Interviewer: What chemical problem does this site pose?

Designer: The target, flagellar protein FliT from Paraburkholderia phymatum, presents a mostly helical surface where nonpolar side chains lie among polar and charged ones. A nanobody has to cover the greasy parts without burying polar groups unpartnered. All structures and outcomes here are computed predictions, not assay results.

Interviewer: The target sequence is: MANDALTRAYGLTKELESVALQGDWTRAASLVEACSPLFRQLAPEQSAEALDMIREIHRINASVMQRAHASRDELAARQNEAISKIEAARQYQITGIMSARSR

The starting nanobody is: QVQLVESGGGSVQAGGSLRLSCAASGNTFSLFAAGWFRQAPGKEREGVAALLILFGRAYYADSVKGRFTVSLDNAKNTVYLQMNSLKPEDTALYYCAAREEVPPGNPLDPKYYDYWGQGTQVTVSA

A model of the two together, with the target as the first chain:
């Protein structure tokens, strides 16, 4: 039954919410991969109970995706800052070498 | 919140193909469904294809099944409508639309959609 697959996806999604709050993105990715085949079993017509589960699954996934992208953006910003500092330090080292040679 | 911009419309002879694109921007992570709708002169707007984004489930109007395919490129936030074996009766203004909430009914019903693009014209000559 499609409800069996949906019920399992709902359980995994609740775990995903917890894992994403902890910042464990490796486990979060594994949970998303486990949900994917279950999602493909969604029937066209849904009971009220199934619709409630679908609404909660959607809410959690939207929130997790927002957190994941914010975390990725923060890491990218830190990387860019580090690269800029390395480039500035290289420029200073080049300048220092040239000054030392002039006596 | 969400902006939708269609492209890819044009004129083609019957039997031809076109691919429509719908680029989405803004808070797109909240979207549950995206779809394609069309309106011919003197007719009501009708659902053509819809995609439940998270679930990957597509719905099609009976008149386009087997000829049209809806798909999503997550990296580009772009929904496509591949239209093959086009017929003169496919001539219409095509709209991209999106919805944040789970629809309480048919995902092809335009009344359930909150965000709409400007439309792109498709003209199929005999």

Numbering runs sequentially along each chain, not by an antibody scheme. Where do they meet?

Designer: In the binder's CDR1 loop, F29 rests on target M65, Q66 and H69, and F32 on target I54 and H58. In CDR2, L54 meets target F39 and N61, while F55 covers target F39, L42 and I54. In CDR3, V102 lies against target I54 and R55. Binder S30 and E100 each make a backbone hydrogen bond with target H58.

Interviewer: Evaluate the first trial, F to R at position 55 with R to K at position 57: better binder, worse, or equivalent?

Designer: Far worse, by prediction. Binder F55 covered a nonpolar patch and R57 only grazed target L42 and P44; the variant has no reliable placement. Putting a charge on that patch is a plausible cause, though the replacements aren't separated.

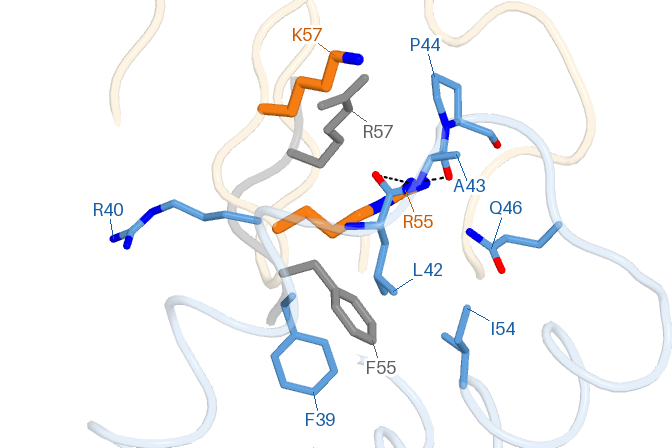
F to R at position 55 and R to K at position 57 near target F39, L42 and P44, with old side chains gray, new ones orange and target residues blue. Throughout, dashed lines are the polar contacts of just the one model drawn; the text goes by what most predictions agree on, which may be fewer bonds.

Interviewer: Is it favourable or unfavourable to combine S to T at position 30, R to W at position 57 and V to I at position 102?

Designer: Strongly unfavourable, as modelled. All three add bulk, at binder positions that met target H58, L42 and I54 respectively. Crowding is possible, but no dependable pose emerges to show it.

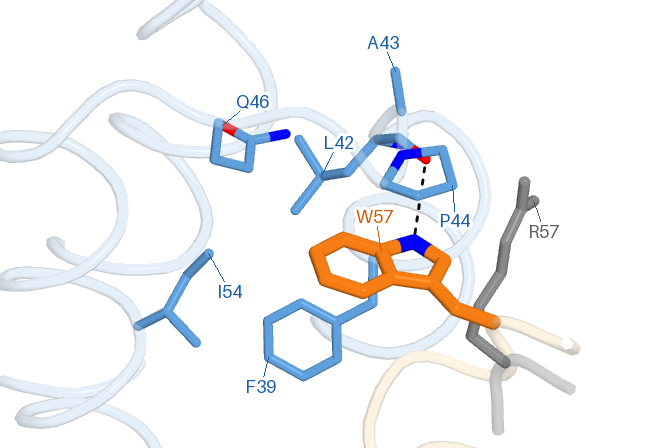
R to W at position 57, with target F39, L42 and P44.

Interviewer: Rank L to M at position 31 plus Y to R at position 59 against the best design so far.

Designer: The starting design is predicted to bind more strongly. Binder L31 only brushed target H58, and binder Y59 target P44. Such light contacts don't explain why the variant's pose becomes uncertain.

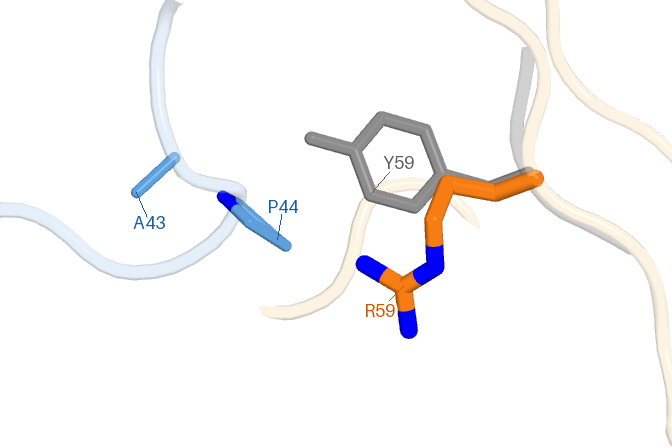
Y to R at position 59, with target A43 and P44.

Interviewer: Do N to R at position 27, L to I at position 54 and V to L at position 102 make a better binder?

Designer: No, a far worse one is predicted, with no trustworthy pose. Binder N27 had no consistent contact, but L54 and V102 sat on target F39 and I54 respectively. Both positions stay nonpolar, so shape may matter, or the added charge may.

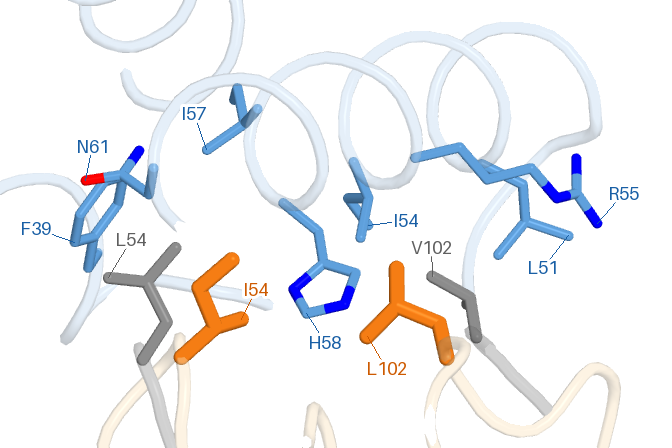
L to I at position 54 and V to L at position 102, overlaid on the earlier pose near target F39, I54 and H58.

Interviewer: How would you describe the impact of L to I at position 31 with P to I at position 103?

Designer: Positive, the prediction says, so both are carried forward. Binder residue 31 still skims target H58, and 103 still has no regular partner. Elsewhere, binder L54 trades target N61 for I57, binder V102 gains target H58, and binder F32 loses target I54. The benefit may come indirectly, through loop shape.

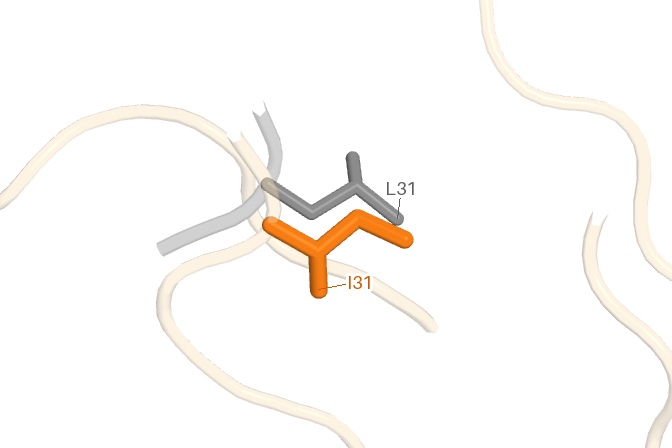
L to I at position 31, with no target residue close enough to draw.

Interviewer: Evaluate L to F at position 54, Y to L at position 59 and I to L at position 103.

Designer: A worse binder, as computed. The new ring keeps target F39 and I57 and adds I54 and H58. Binder residue 59 leaves target P44, which binder F55 picks up, and 103 stays unengaged. Touching more residues need not mean fitting better.

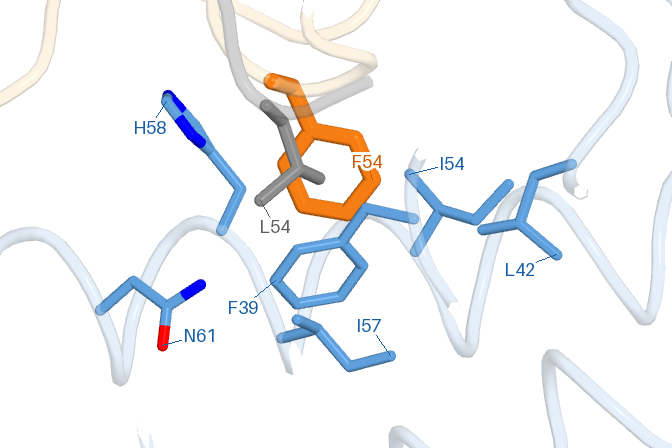
L to F at position 54, with target F39, I54, I57 and H58.

Interviewer: Is F to W at position 29 with F to G at position 32 favourable or unfavourable?

Designer: Very unfavourable in the prediction, and the variant can't be placed with confidence. One replacement enlarges the ring that lay on target M65, Q66 and H69. The other removes the ring beside target H58 and may loosen the loop. Either could be responsible.

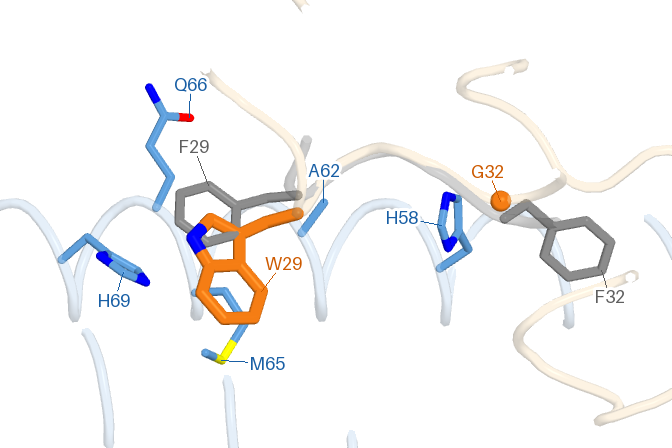
F to W at position 29 and F to G at position 32, with target H58, M65, Q66 and H69.

Interviewer: Rank L to I at position 52 plus P to Y at position 104 against the best design so far.

Designer: Their predicted binding looks equivalent, so neither replacement is kept. Binder residue 52 stays off the target. The tyrosine retains proline's contact with target L51 and adds a hydrogen bond to target D52, which may only repay the cost of displacing water.

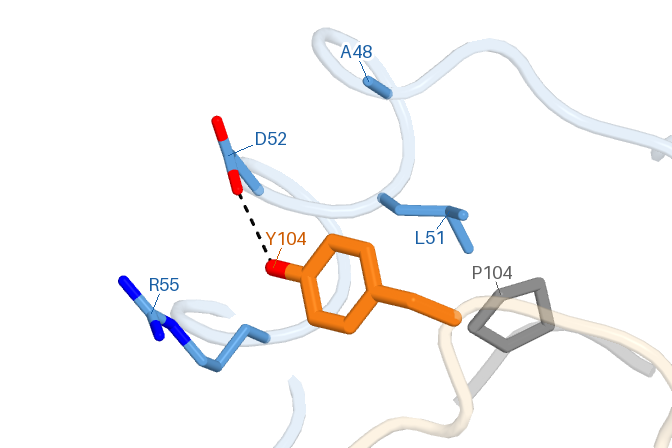
P to Y at position 104, with target L51, D52 and R55.

Interviewer: Do F to S at position 29 and S to A at position 30 make a better binder?

Designer: No, a worse one is expected. Binder A30 preserves the backbone hydrogen bond with target H58, but S29 reaches only target M65, giving up Q66 and H69. The lost ring surface is the likelier cause.

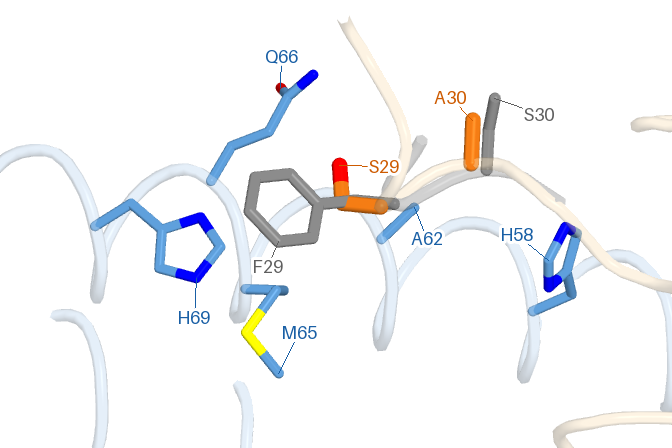
F to S at position 29 and S to A at position 30, with target H58, M65 and H69.

Interviewer: What is the impact of F to Y at position 29 with F to K at position 55?

Designer: Sharply negative, by prediction, with no settled pose. Tyrosine retains a ring where the binder met target M65, so I suspect the lysine more: it brings charge to the patch around target F39 and L42.

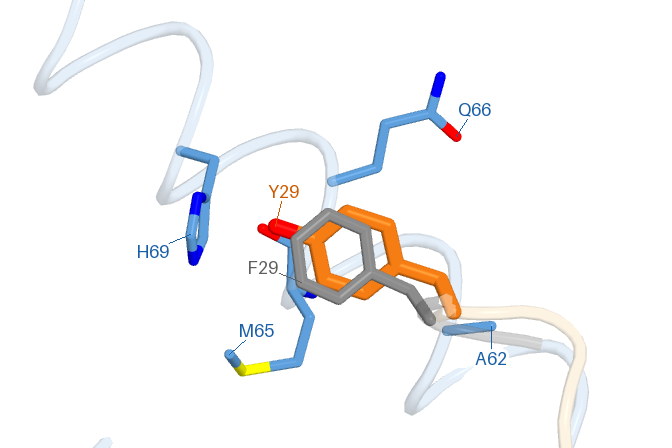
F to Y at position 29, overlaid on the earlier pose near target M65, Q66 and H69.

Interviewer: Evaluate F to Y at position 29, F to I at position 55 and R to T at position 57.

Designer: A far worse binder, as modelled. Binder Y29 adds target A62 and a hydrogen bond to H69, but binder I55 holds only target L42. The hydrogen bonds that binder R57 now makes to the backbone of target R40 and L42 disappear, as does binder E100's to target H58. Those losses seem to outweigh the gain.

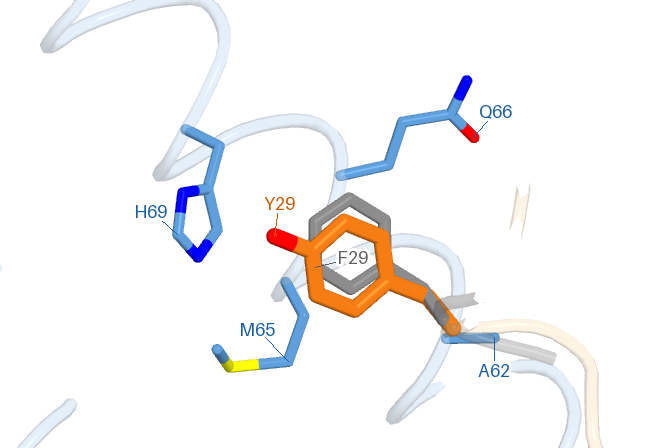
F to Y at position 29, with target A62, M65, Q66 and H69.

Interviewer: Is L to N at position 54 with F to L at position 55 favourable or unfavourable?

Designer: Heavily unfavourable in the prediction, leaving the pose unresolved. Both binder residues covered target F39. A polar amide probably suits that ring poorly, though the neighbouring side chain shrinks at the same time.

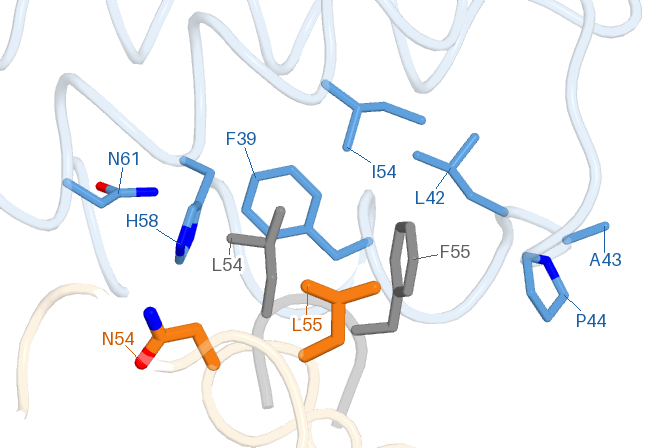
L to N at position 54 and F to L at position 55, overlaid on the earlier pose near target F39, L42 and I54.

Interviewer: Rank I to R at position 31 plus F to I at position 55 against the best design so far.

Designer: The best design so far is predicted to bind much more strongly, and the variant finds no convincing placement. Arginine introduces charge near target H58, while isoleucine, branched close to the backbone, may fit poorly where phenylalanine covered target F39.

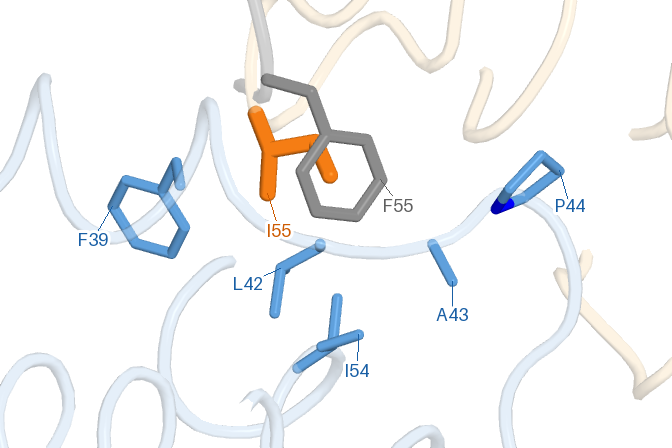
F to I at position 55, with target F39, L42 and I54.

Interviewer: Do I to P at position 53, F to L at position 55 and R to T at position 99 make a better binder?

Designer: Yes, by prediction, and all three are carried forward. Binder residues 53 and 99 have no lasting contact before or after, and L55 keeps only target F39. However, binder L54 gains target H58 and N61, and binder R57 gains a hydrogen bond to the backbone of target F39. Proline may shape CDR2 so these residues seat better, but no single replacement can be credited.

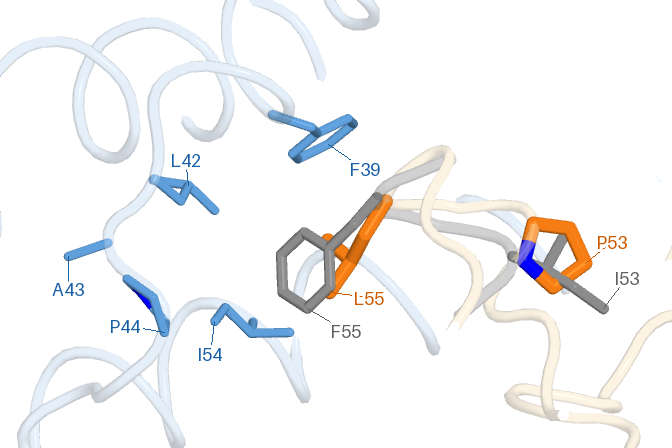
F to L at position 55 and I to P at position 53, with target F39, L42 and I54.

Interviewer: How would you describe the impact of S to D at position 30 with V to Y at position 102?

Designer: Strongly negative, as computed. Binder D30 keeps the backbone bond with target H58 but adds charge. Binder Y102 keeps target I54 and leaves R55 and H58, instead reaching L51 and bonding to the backbone of P44. It may be too large for valine's niche.

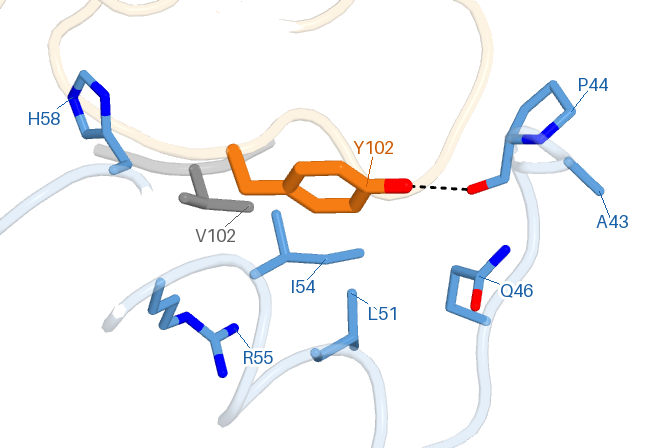
V to Y at position 102, with target P44, L51, I54, R55 and H58.

Interviewer: Evaluate I to D at position 31, F to Y at position 32 and E to K at position 100.

Designer: A far worse binder is predicted, without a credible pose. All three original residues bordered target H58. Adding an acid and a hydroxyl while reversing a charge probably disturbs that shared environment.

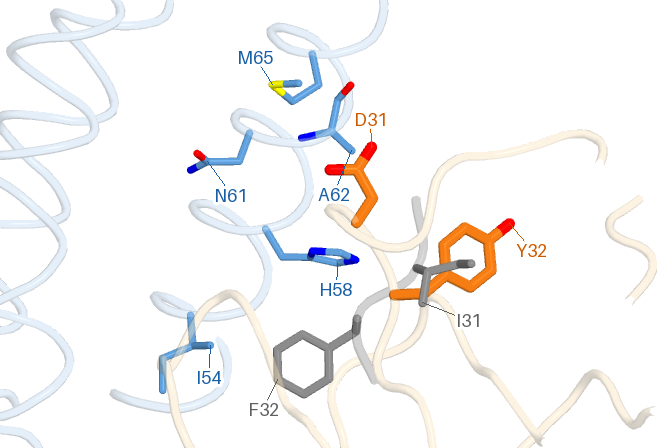
F to Y at position 32 and I to D at position 31, overlaid on the earlier pose near target H58, N61 and A62.

Interviewer: Is F to Q at position 29 with P to Q at position 104 favourable or unfavourable?

Designer: Unfavourable, as modelled. Binder Q29 retains target M65 and H69, hydrogen bonding to the latter, but loses Q66. Binder Q104 leans on target L51, which proline only grazed. A flexible amide seems a poor substitute for a flat ring.

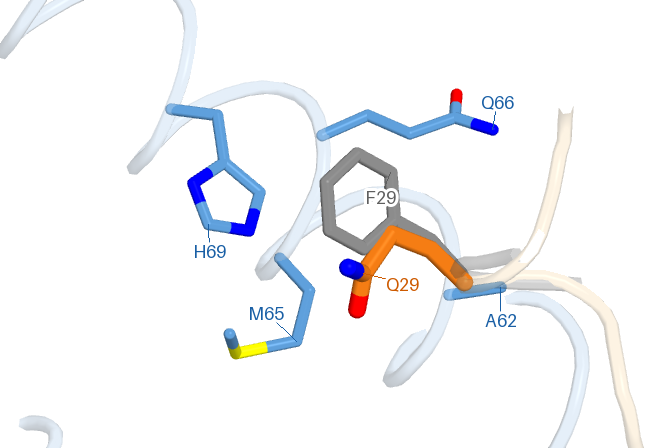
F to Q at position 29, with target M65, Q66 and H69.

Interviewer: Rank S to Y at position 30 plus F to H at position 32 against the best design so far.

Designer: The variant is expected to bind far more weakly. Both positions keep their contacts with target H58, and binder Y30 adds target A62, so the contacts don't explain the drop.

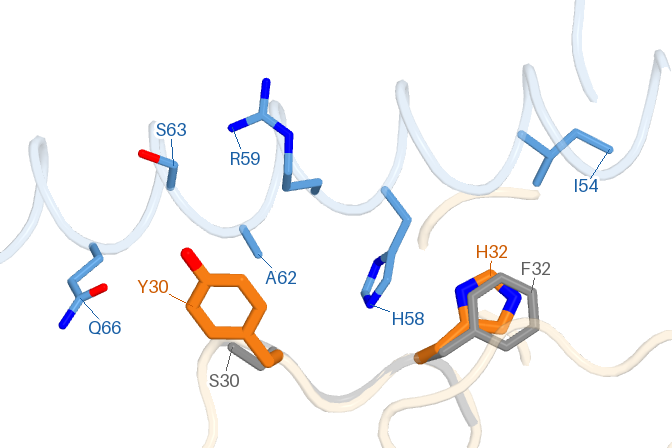
S to Y at position 30 and F to H at position 32, with target H58 and A62.

Interviewer: Do F to I at position 29, I to V at position 31 and P to H at position 104 make a better binder?

Designer: No, a far worse one, by prediction. Binder V31 still brushes target H58 and binder H104 rests on target L51, but binder I29 loses target M65, Q66 and H69 altogether. That again suggests the ring matters.

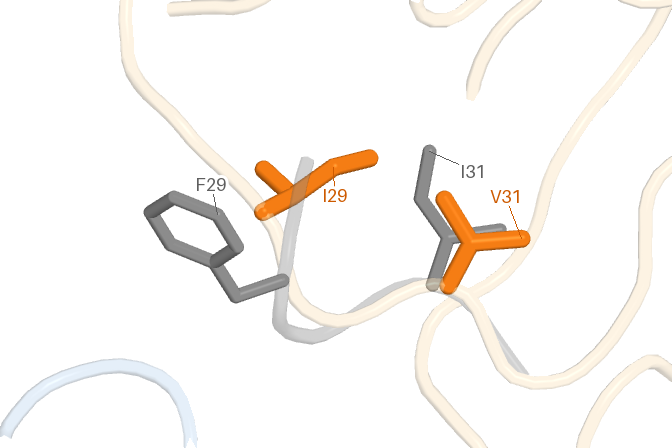
F to I at position 29 and I to V at position 31, with the old binder overlaid on the new pose and no target residue close enough to draw.

Interviewer: Which design is best overall?

Designer: The one carrying L to I at position 31, I to P at position 53, F to L at position 55, R to T at position 99 and P to I at position 103. It is predicted to bind far better than the start, with moderate confidence in its interface.

Its sequence is: QVQLVESGGGSVQAGGSLRLSCAASGNTFSIFAAGWFRQAPGKEREGVAALLPLLGRAYYADSVKGRFTVSLDNAKNTVYLQMNSLKPEDTALYYCAATEEVIPGNPLDPKYYDYWGQGTQVTVSA

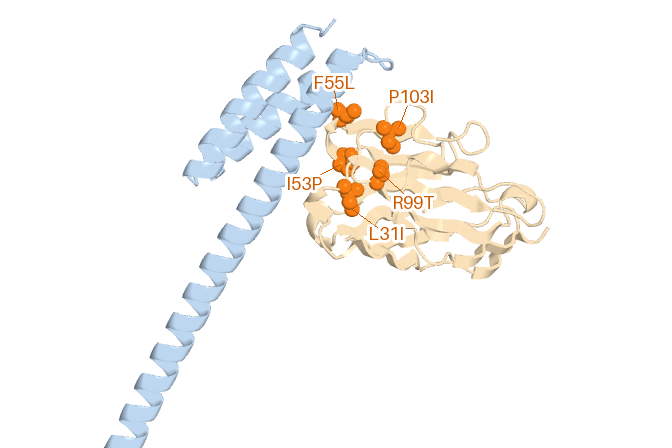
The whole final complex, target pale blue and binder pale orange, with side chains that differ from the start as orange spheres.

Interviewer: What does this target want from a binder?

Designer: The predictions favour phenylalanine at binder position 29, lying on target M65, Q66 and H69. Around target H58, they favour backbone hydrogen bonds from binder S30 and E100, a nonpolar ring at 32, and a compact valine at 102 that also meets target I54 and R55. They favour leucines at binder positions 54 and 55 over target F39, with the first extending to target I57, H58 and N61, and binder R57 bonding to the backbone of target F39 and L42.

Both improvements include replacements outside direct contact, so the residues supporting those loops are worth varying. Because replacements come in groups, the cautions are inferences: avoid charge or isoleucine at binder position 55, a polar residue at 54, charge at 31, extra bulk at 30 or 102, and giving up the ring at 29, even for a new hydrogen bond.